Mutating a helical minibinder against a bacterial phosphoribosyltransferase domain protein

The surface covered by this binder, on a bacterial phosphoribosyltransferase domain-containing protein, had three parts: a loop presenting tyrosine, glutamine and proline, a mostly nonpolar helical patch with an aspartate at one end, and a region where tyrosine, threonine and methionine lay near a glutamate. Every structure and binding effect described here was computed, and none was measured.

Target sequence: MIFPDRREAGRQLAAALIKRDFTDKDTLVLGIPRGGLVVADEVAKALSAKLDVIIARKLRAPYQPELGIGAVVNGDHITINKDLSRAVGATHEYLNREIAYQKEEIERRLQFYRGKHPAPEVSGKTVIVVDDGIATGYTFRAALESLRRRHPDRLIAAAPVAAYESAEMLKAFADEMVCLNTPVSFFAVGAWYKNFDQVSDEEAAAILHRNWSGWSQAA

Starting binder: SNMDDAAVARILRHLKRIEEIEVAIRRAEKAKEKLERDGDRIFAREVKYHVRLLKKALKVLKARQ

Modelled complex:
Amino acid sequence: MIFPDRREAGRQLAAALIKRDFTDKDTLVLGIPRGGLVVADEVAKALSAKLDVIIARKLRAPYQPELGIGAVVNGDHITINKDLSRAVGATHEYLNREIAYQKEEIERRLQFYRGKHPAPEVSGKTVIVVDDGIATGYTFRAALESLRRRHPDRLIAAAPVAAYESAEMLKAFADEMVCLNTPVSFFAVGAWYKNFDQVSDEEAAAILHRNWSGWSQAA
Amino acid sequence: SNMDDAAVARILRHLKRIEEIEVAIRRAEKAKEKLERDGDRIFAREVKYHVRLLKKALKVLKARQ
Repeated sequence: MIFPDRREAGRQLAAALIKRDFTDKDTLVLGIPRGGLVVADEVAKALSAKLDVIIARKLRAPYQPELGIGAVVNGDHITINKDLSRAVGATHEYLNREIAYQKEEIERRLQFYRGKHPAPEVSGKTVIVVDDGIATGYTFRAALESLRRRHPDRLIAAAPVAAYESAEMLKAFADEMVCLNTPVSFFAVGAWYKNFDQVSDEEAAAILHRNWSGWSQAA
Repeated sequence: SNMDDAAVARILRHLKRIEEIEVAIRRAEKAKEKLERDGDRIFAREVKYHVRLLKKALKVLKARQ
């Protein structure tokens, strides 16, 4: 199964979520920027749910930016895999610098996206975390771990496509895992989309602002 | 692949001696074994890929000697 683009994948994901009857009147959809917000926008529309953002960034291995050795999530949730860090030669000094860098990047992006808009309340809500695809699942897992500590009523992980092993692993960190496709031979997220153009920060922010303006006007 | 070649180049900018790469390989292989014993299959696979890149870098550096 190859999706035309993120918007169509999001509409199909939303249909699967509706069929499972996860929604209630107090549902929050959290998109992982940047591409995950496009998918989450379609999910939030279909569910008549509030949309917001959750930022999880990997702590990168020295000399290997593609390899994650930990994660930072906006609520100061930090995880480090000590064995992996040692394996790739990440010193304590390197880790401190990388943590500081990733925290600064999260703050910059939150300020850009959120401005004065208040952070969402998570406690007691049905929370659906959405990305456009899940390769290793490391940052997605970190987002789920961070959110679990905020005591949502339900925590649902959702993506149009996920690597099979990653989808199985993530079941331990969410109440439900909803994926449309879980290939064993995954390769990369973009391989499952005909159009996988880069999503800009401006485009991601515009999605959020349109959703928040509608709610502000209703008040 | 071009991604592998870029990663190997990054490794060689920071690990310039054969001995350093050999130590890095042994350290990474030991960590992979622990991750496998602990059932951390996703991270073990990530370290396995890292070991492959280190071995590729070692081959390149030896060829320059």

The binder had 65 residues in three helices. Below, target residues are always labelled as such, and all others are the binder's. On helix 1, R10 and H14 lay against target Y63, with R10 also hydrogen bonding to its backbone and touching target P65. On helix 2, R27 rested on target A87 and K34 formed a salt bridge with target D83.

Helix 3 supplied the rest. R41 and R45 paired with target E165, I42 sat among target T136, E165, S166 and M169, and F43 covered target L84 and Y138. E46 met target L67, V47 met target L84, and H50 hydrogen bonded to target Q64. Each trial was made from, and compared with, the best design so far, called the reference.

1. K34R/H50A, when placed in the reference, shifted predicted binding unfavorably and was dropped. K34 had paired with target D83, while H50 had spanned target Q64, L67 and V88. Arginine keeps the charge but changes its geometry, and alanine removes both the ring and its hydrogen bonding groups. The variant could not be placed reliably on the target, and neither mutation could be blamed alone.

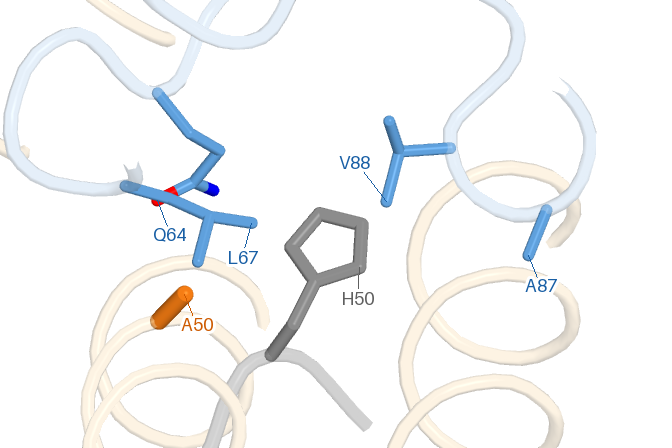
H50A beside target Q64, L67, A87 and V88, with the old side chain gray, the new one orange and target residues blue. In every panel, a dashed line is a polar contact in that particular model; the discussion ignores those that don't recur across predictions.

2. A31L rendered the binder less potent in the prediction, so the reference stood. The helix 2 alanine had only grazed target D83 and A87. Leucine may have been too bulky for the interface as it was then arranged, although there was no trustworthy bound model to confirm crowding.

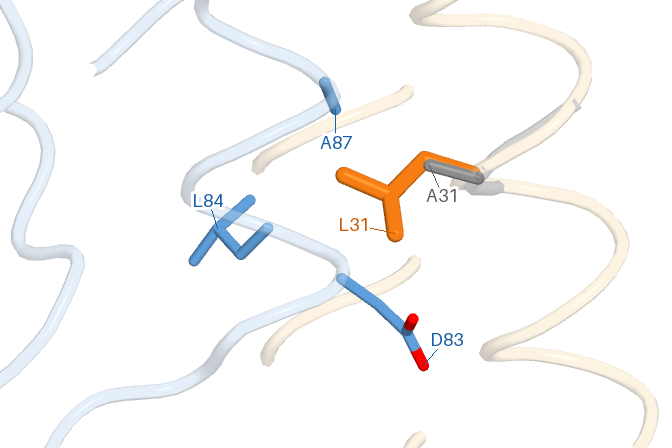
A31L laid onto the earlier design's pose, near target D83, L84 and A87.

3. With K16P, affinity was predicted to stay about where it was, and the mutation was not kept. K16 sat in the loop after helix 1 without a lasting target contact, which may explain why proline was tolerated. How this variant sat on the target remained uncertain.

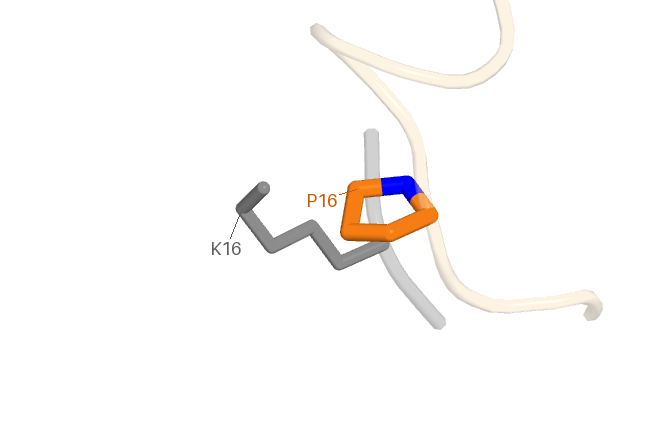
K16P, with no target residue close enough to be drawn.

4. R27M shifted computed binding unfavorably and was discarded. R27 on helix 2 had leaned on target A87. Methionine is a reasonable partner for an alanine methyl group, so the loss suggested that arginine's charge or reach also mattered, but no dependable pose was available to check this.

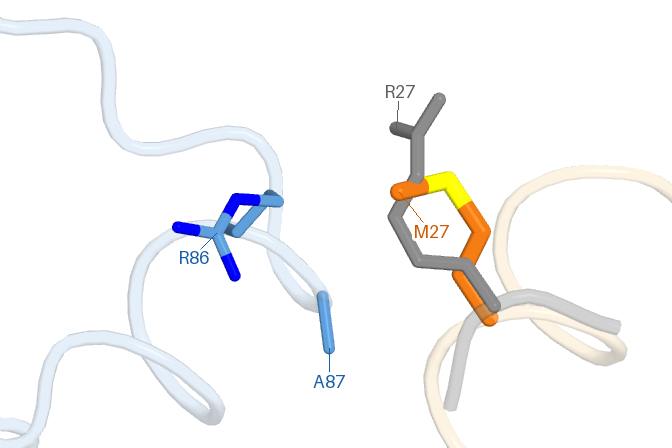
R27M near target R86 and A87.

5. I11W/A31F/I42T was predicted to make the binder less potent and was rejected. I11 had brushed target Y63 and Q64, and A31 target D83 and A87, and both became large aromatics. Meanwhile I42, nestled against target T136, E165, S166 and M169, became smaller and more polar. Crowding or lost nonpolar packing could each have been responsible, and the bound arrangement was unresolved.

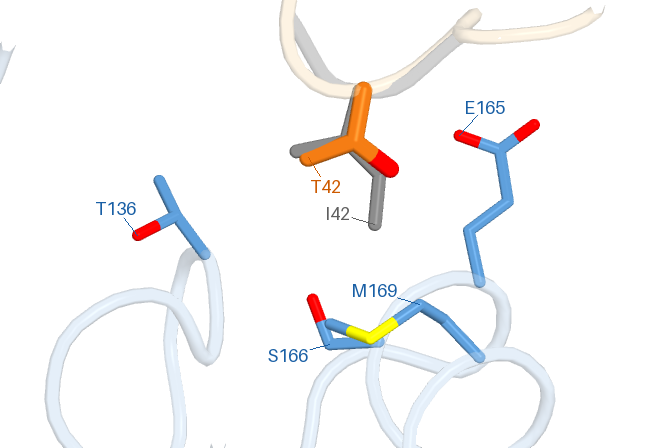
I42T laid onto the earlier design's pose, among target T136, E165, S166 and M169.

6. With L35S, expected affinity decreased, and leucine stayed. This helix 2 residue had made only glancing contact with target N81, too little to explain the result, and the variant had no clear placement. Serine favors helices less than leucine does, so the cost may have been to the binder's own structure.

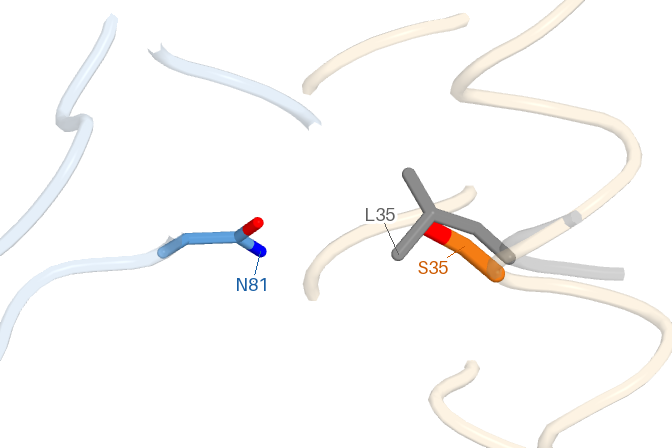
L35S near target N81.

7. A28L/F43M shifted predicted binding favorably and became the reference. On helix 2, A28 had scarcely reached target A87, whereas leucine packed against target V88. On helix 3, methionine retained phenylalanine's partners, target L84 and Y138. Elsewhere, H50 gained contact with target E66, and R10 lost its hydrogen bond to the backbone of target Y63. Fuller coverage of the nonpolar patch was a plausible cause, as was a better fit by the flexible methionine, but neither mutation was tested alone.

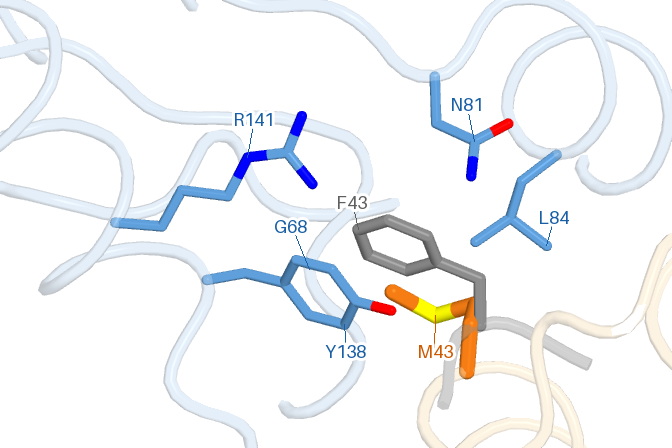
F43M among target G68, N81, L84, Y138 and R141.

8. K16P, tried on this new reference, rendered the binder more potent in the prediction and was carried forward. Neither lysine nor proline held a steady target contact, so contacts did not explain the gain. Proline restricts the backbone and may have steadied the loop, though any benefit apparently depended on the background, given the neutral result in trial 3.

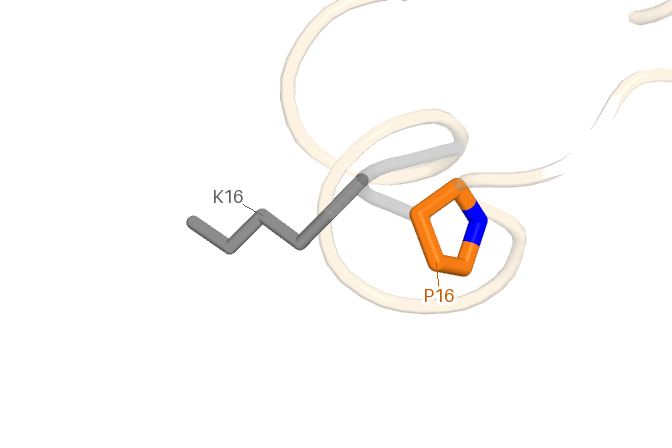
The K16P site, with no target residue near enough to show.

9. With H14N/E46H/L54I, predicted affinity fell sharply, and the set was dropped. N14 still touched target Y63, H46 met target T136 as E46 by then did, and I54 packed on target Q64, which leucine had only skimmed. H50, however, lost a backbone hydrogen bond with target Q64. These modest changes did not fully account for so large a drop. The lost charge at 46, or the weaker helix preference of asparagine and isoleucine, may have contributed.

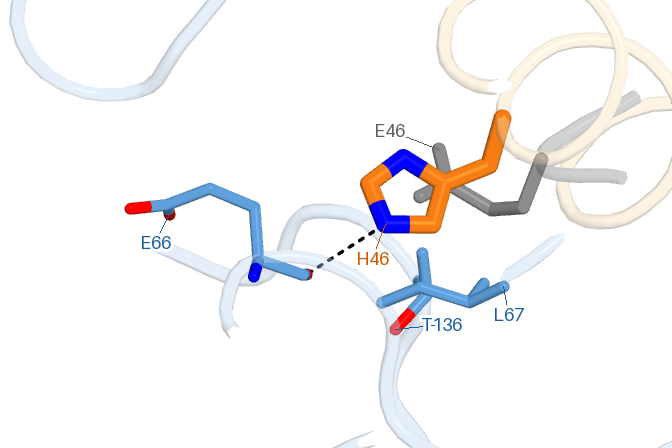
E46H beside target E66, L67 and T136.

10. A31L/Y49K/H50A, placed in the reference, shifted modelled binding favorably, and all three were kept. L31 packed against target D83 and L84, where alanine had only grazed target L84 and A87. Position 49 had no stable target contact before or after. A50 still touched target L67 but gave up histidine's contacts with target Q64 and E66, including the hydrogen bond. Around them, A7 gained packing on target E66, R41 on target E165 and L54 on target Q64, while K34 lost packing on target D83 and V47 on target L84. A31L had lost alone in trial 2, and H50A in a pair in trial 1, so the altered surroundings may have let the binder settle in a way that accommodated both.

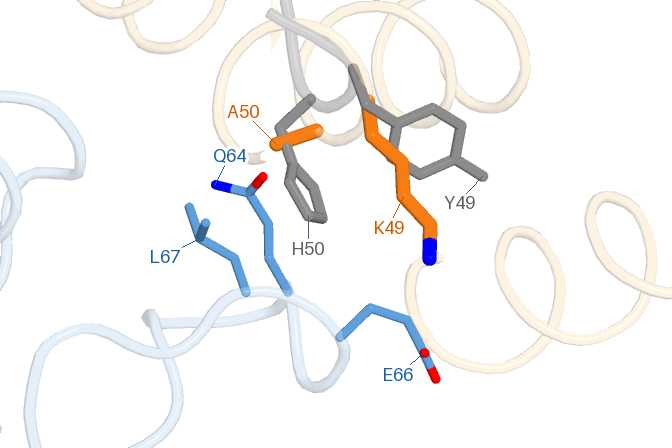
H50A and Y49K with target Q64, E66 and L67.

11. M3E/I21V left the binder about equally potent in the prediction and was not adopted. Neither residue at position 3 on helix 1 engaged the target. On helix 2, V21 came just within reach of target Y63, where isoleucine had made no steady contact. Such peripheral changes were consistent with a flat result.

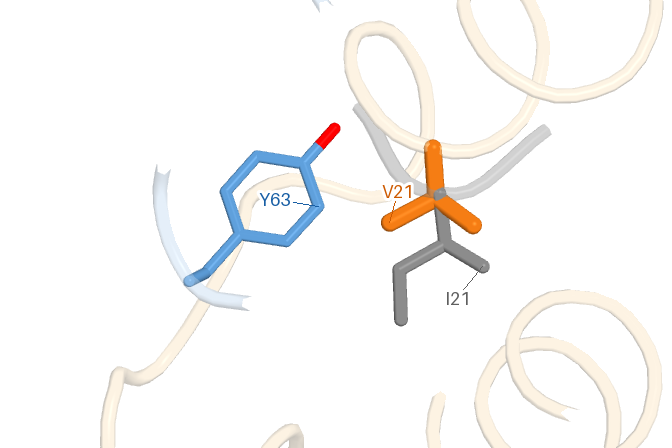
I21V near target Y63.

12. With H14M/R45N/E46I, computed affinity decreased greatly, and the reference was retained. H14 had lain against target Y63, R45 had formed a salt bridge with target E165, and E46 had touched target T136. Short, neutral asparagine cannot replace that salt bridge, a likely cost, although no credible pose emerged. Positions 14 and 46 had also changed in the heavy loss of trial 9, so R45N could not be singled out.

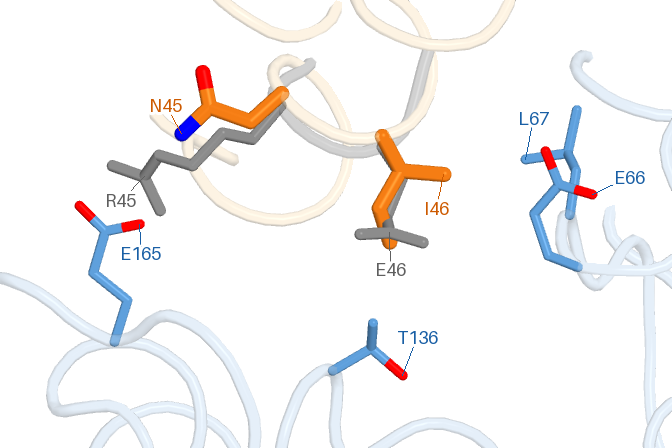
E46I and R45N with target E66, L67, T136 and E165.

13. A24Y left predicted binding roughly where it was and was not kept. Alanine on helix 2 had hardly met target A87, while tyrosine reached target V88, and L15 gained contact with target Y63. In exchange, A7 came off target E66, A50 came off target L67, and R10 lost a salt bridge it had by then formed with target E66. The gains and losses appeared to cancel.

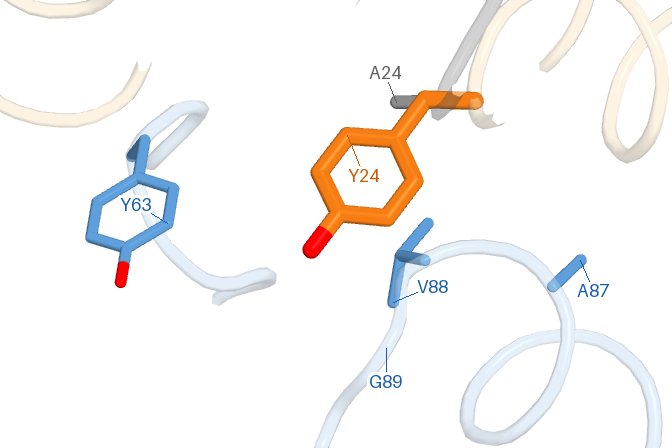
A24Y among target Y63, A87, V88 and G89.

14. I21V/L61A was predicted to render the binder more potent and became the reference. V21 again lightly touched target Y63, position 61 on helix 3 stayed out of the interface, and L15 in the loop now packed on target Y63. Trimming the two side chains may have let the loop settle against that ring. Since I21V had been neutral alongside M3E, the gain could not be assigned to valine alone.

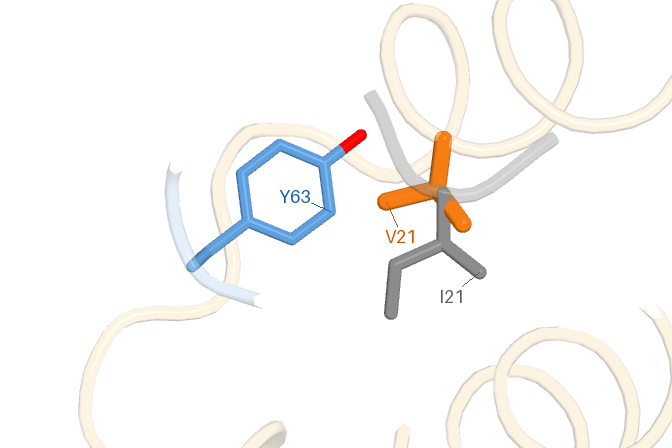
I21V beside target Y63.

15. With V21I/E33F, expected affinity decreased, so both were dropped. Restoring isoleucine removed the light touch on target Y63, and neither residue at position 33 engaged the target. I11 gained packing on target Q64, but A7 left target E66, A50 left target L67, and P16 lost the contact it had acquired with target Y63. This fitted an indirect role for position 21 in seating the binder, though E33F may have shared the blame.

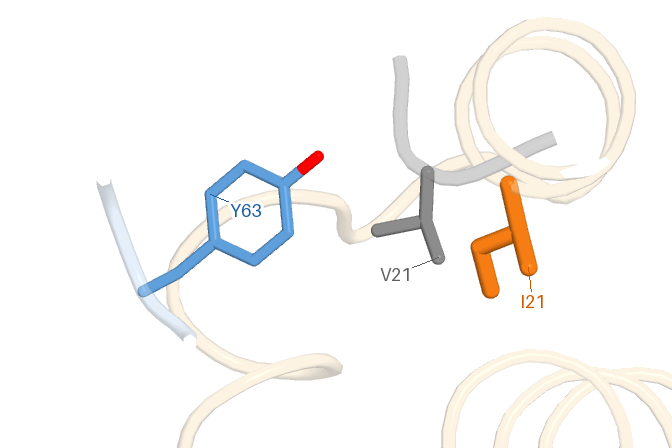
V21I near target Y63.

16. R10D/L54N shifted modelled binding very unfavorably and was rejected. R10 had lain along target P65 and paired with target E66, whereas aspartate barely reached target P65 and carried the same charge as the glutamate. N54 hydrogen bonded to target Q64 but surrendered leucine's packing on target Y63 and Q64. A7, P16 and L28 also lost contact with target E66, Y63 and V88, respectively. The new hydrogen bond apparently could not repay the charge reversal and lost packing together.

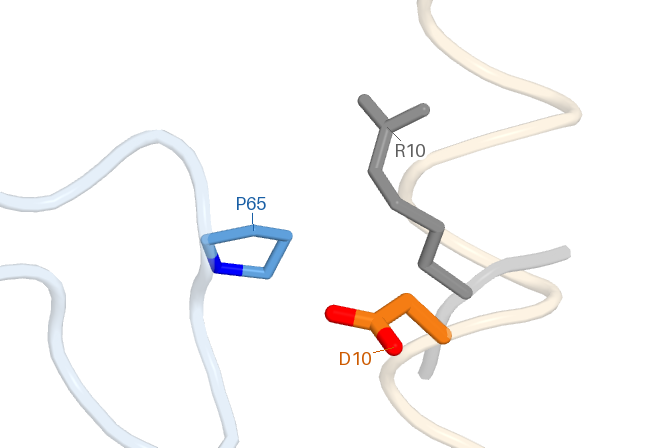
R10D near target P65, with the old binder laid onto the new pose.

17. L15R/A24I/L31M made the binder less potent in the prediction and was not kept. I24 reached target V88, M31 added target A87 to its contacts with target D83 and L84, and I11 met target Q64. However, R15 lost leucine's hold on target Y63, A7 left target E66, L28 left target A87, and the salt bridge from K34 to target D83 broke. As in trial 13, extra bulk on helix 2 may have displaced existing contacts, and losing the loop leucine may have added to the cost.

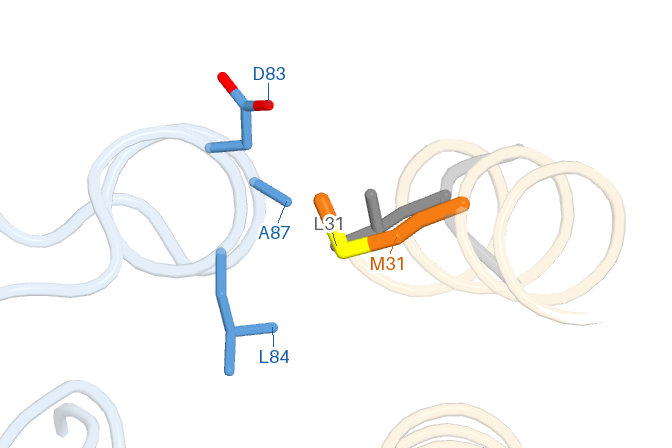
L31M beside target D83, L84 and A87.

The best design overall came from trial 14 and carried K16P/I21V/A28L/A31L/F43M/Y49K/H50A/L61A. Its predicted binding was far better than the starting binder's, and its interface was modelled with confidence.

Final binder: SNMDDAAVARILRHLPRIEEVEVAIRRLEKLKEKLERDGDRIMAREVKKAVRLLKKALKVAKARQ

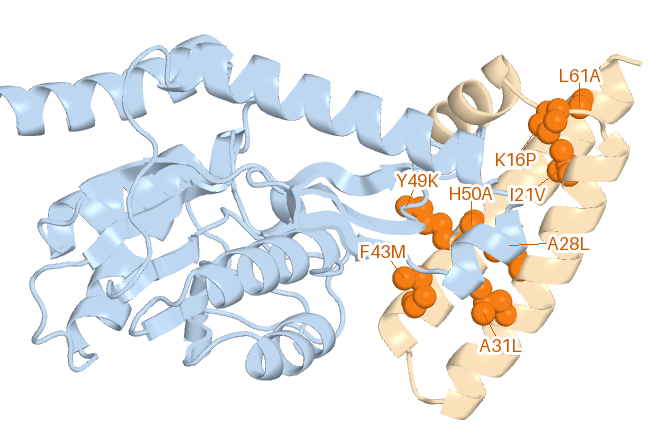
The final complex, with the target pale blue, the binder pale orange and side chains that differ from the start as orange spheres.

At the target's loop, the predictions favored nonpolar side chains around target Y63, supplied by L15, P16 and L54, plus a long, positive R10 lying on target P65 and pairing with target E66. Small residues sufficed at 7 and 50. At the helical patch, they favored leucines at 28 and 31 over target L84, A87 and V88, flanked by R27 and by K34 opposite target D83. At the third region, they favored nonpolar I42 and M43 against target Y138, with M43 also making a backbone hydrogen bond to it, E46 beside target T136, and positive R41 and R45 facing target E165.

The largest predicted losses came from combinations that altered H14 and E46, or R10 and L54, so those residues were best left alone, as were R27 and L35. Extra bulk at 24 brought no net gain. A mutation that failed once was still worth retesting, since K16P and A31L were accepted only after other positions had changed.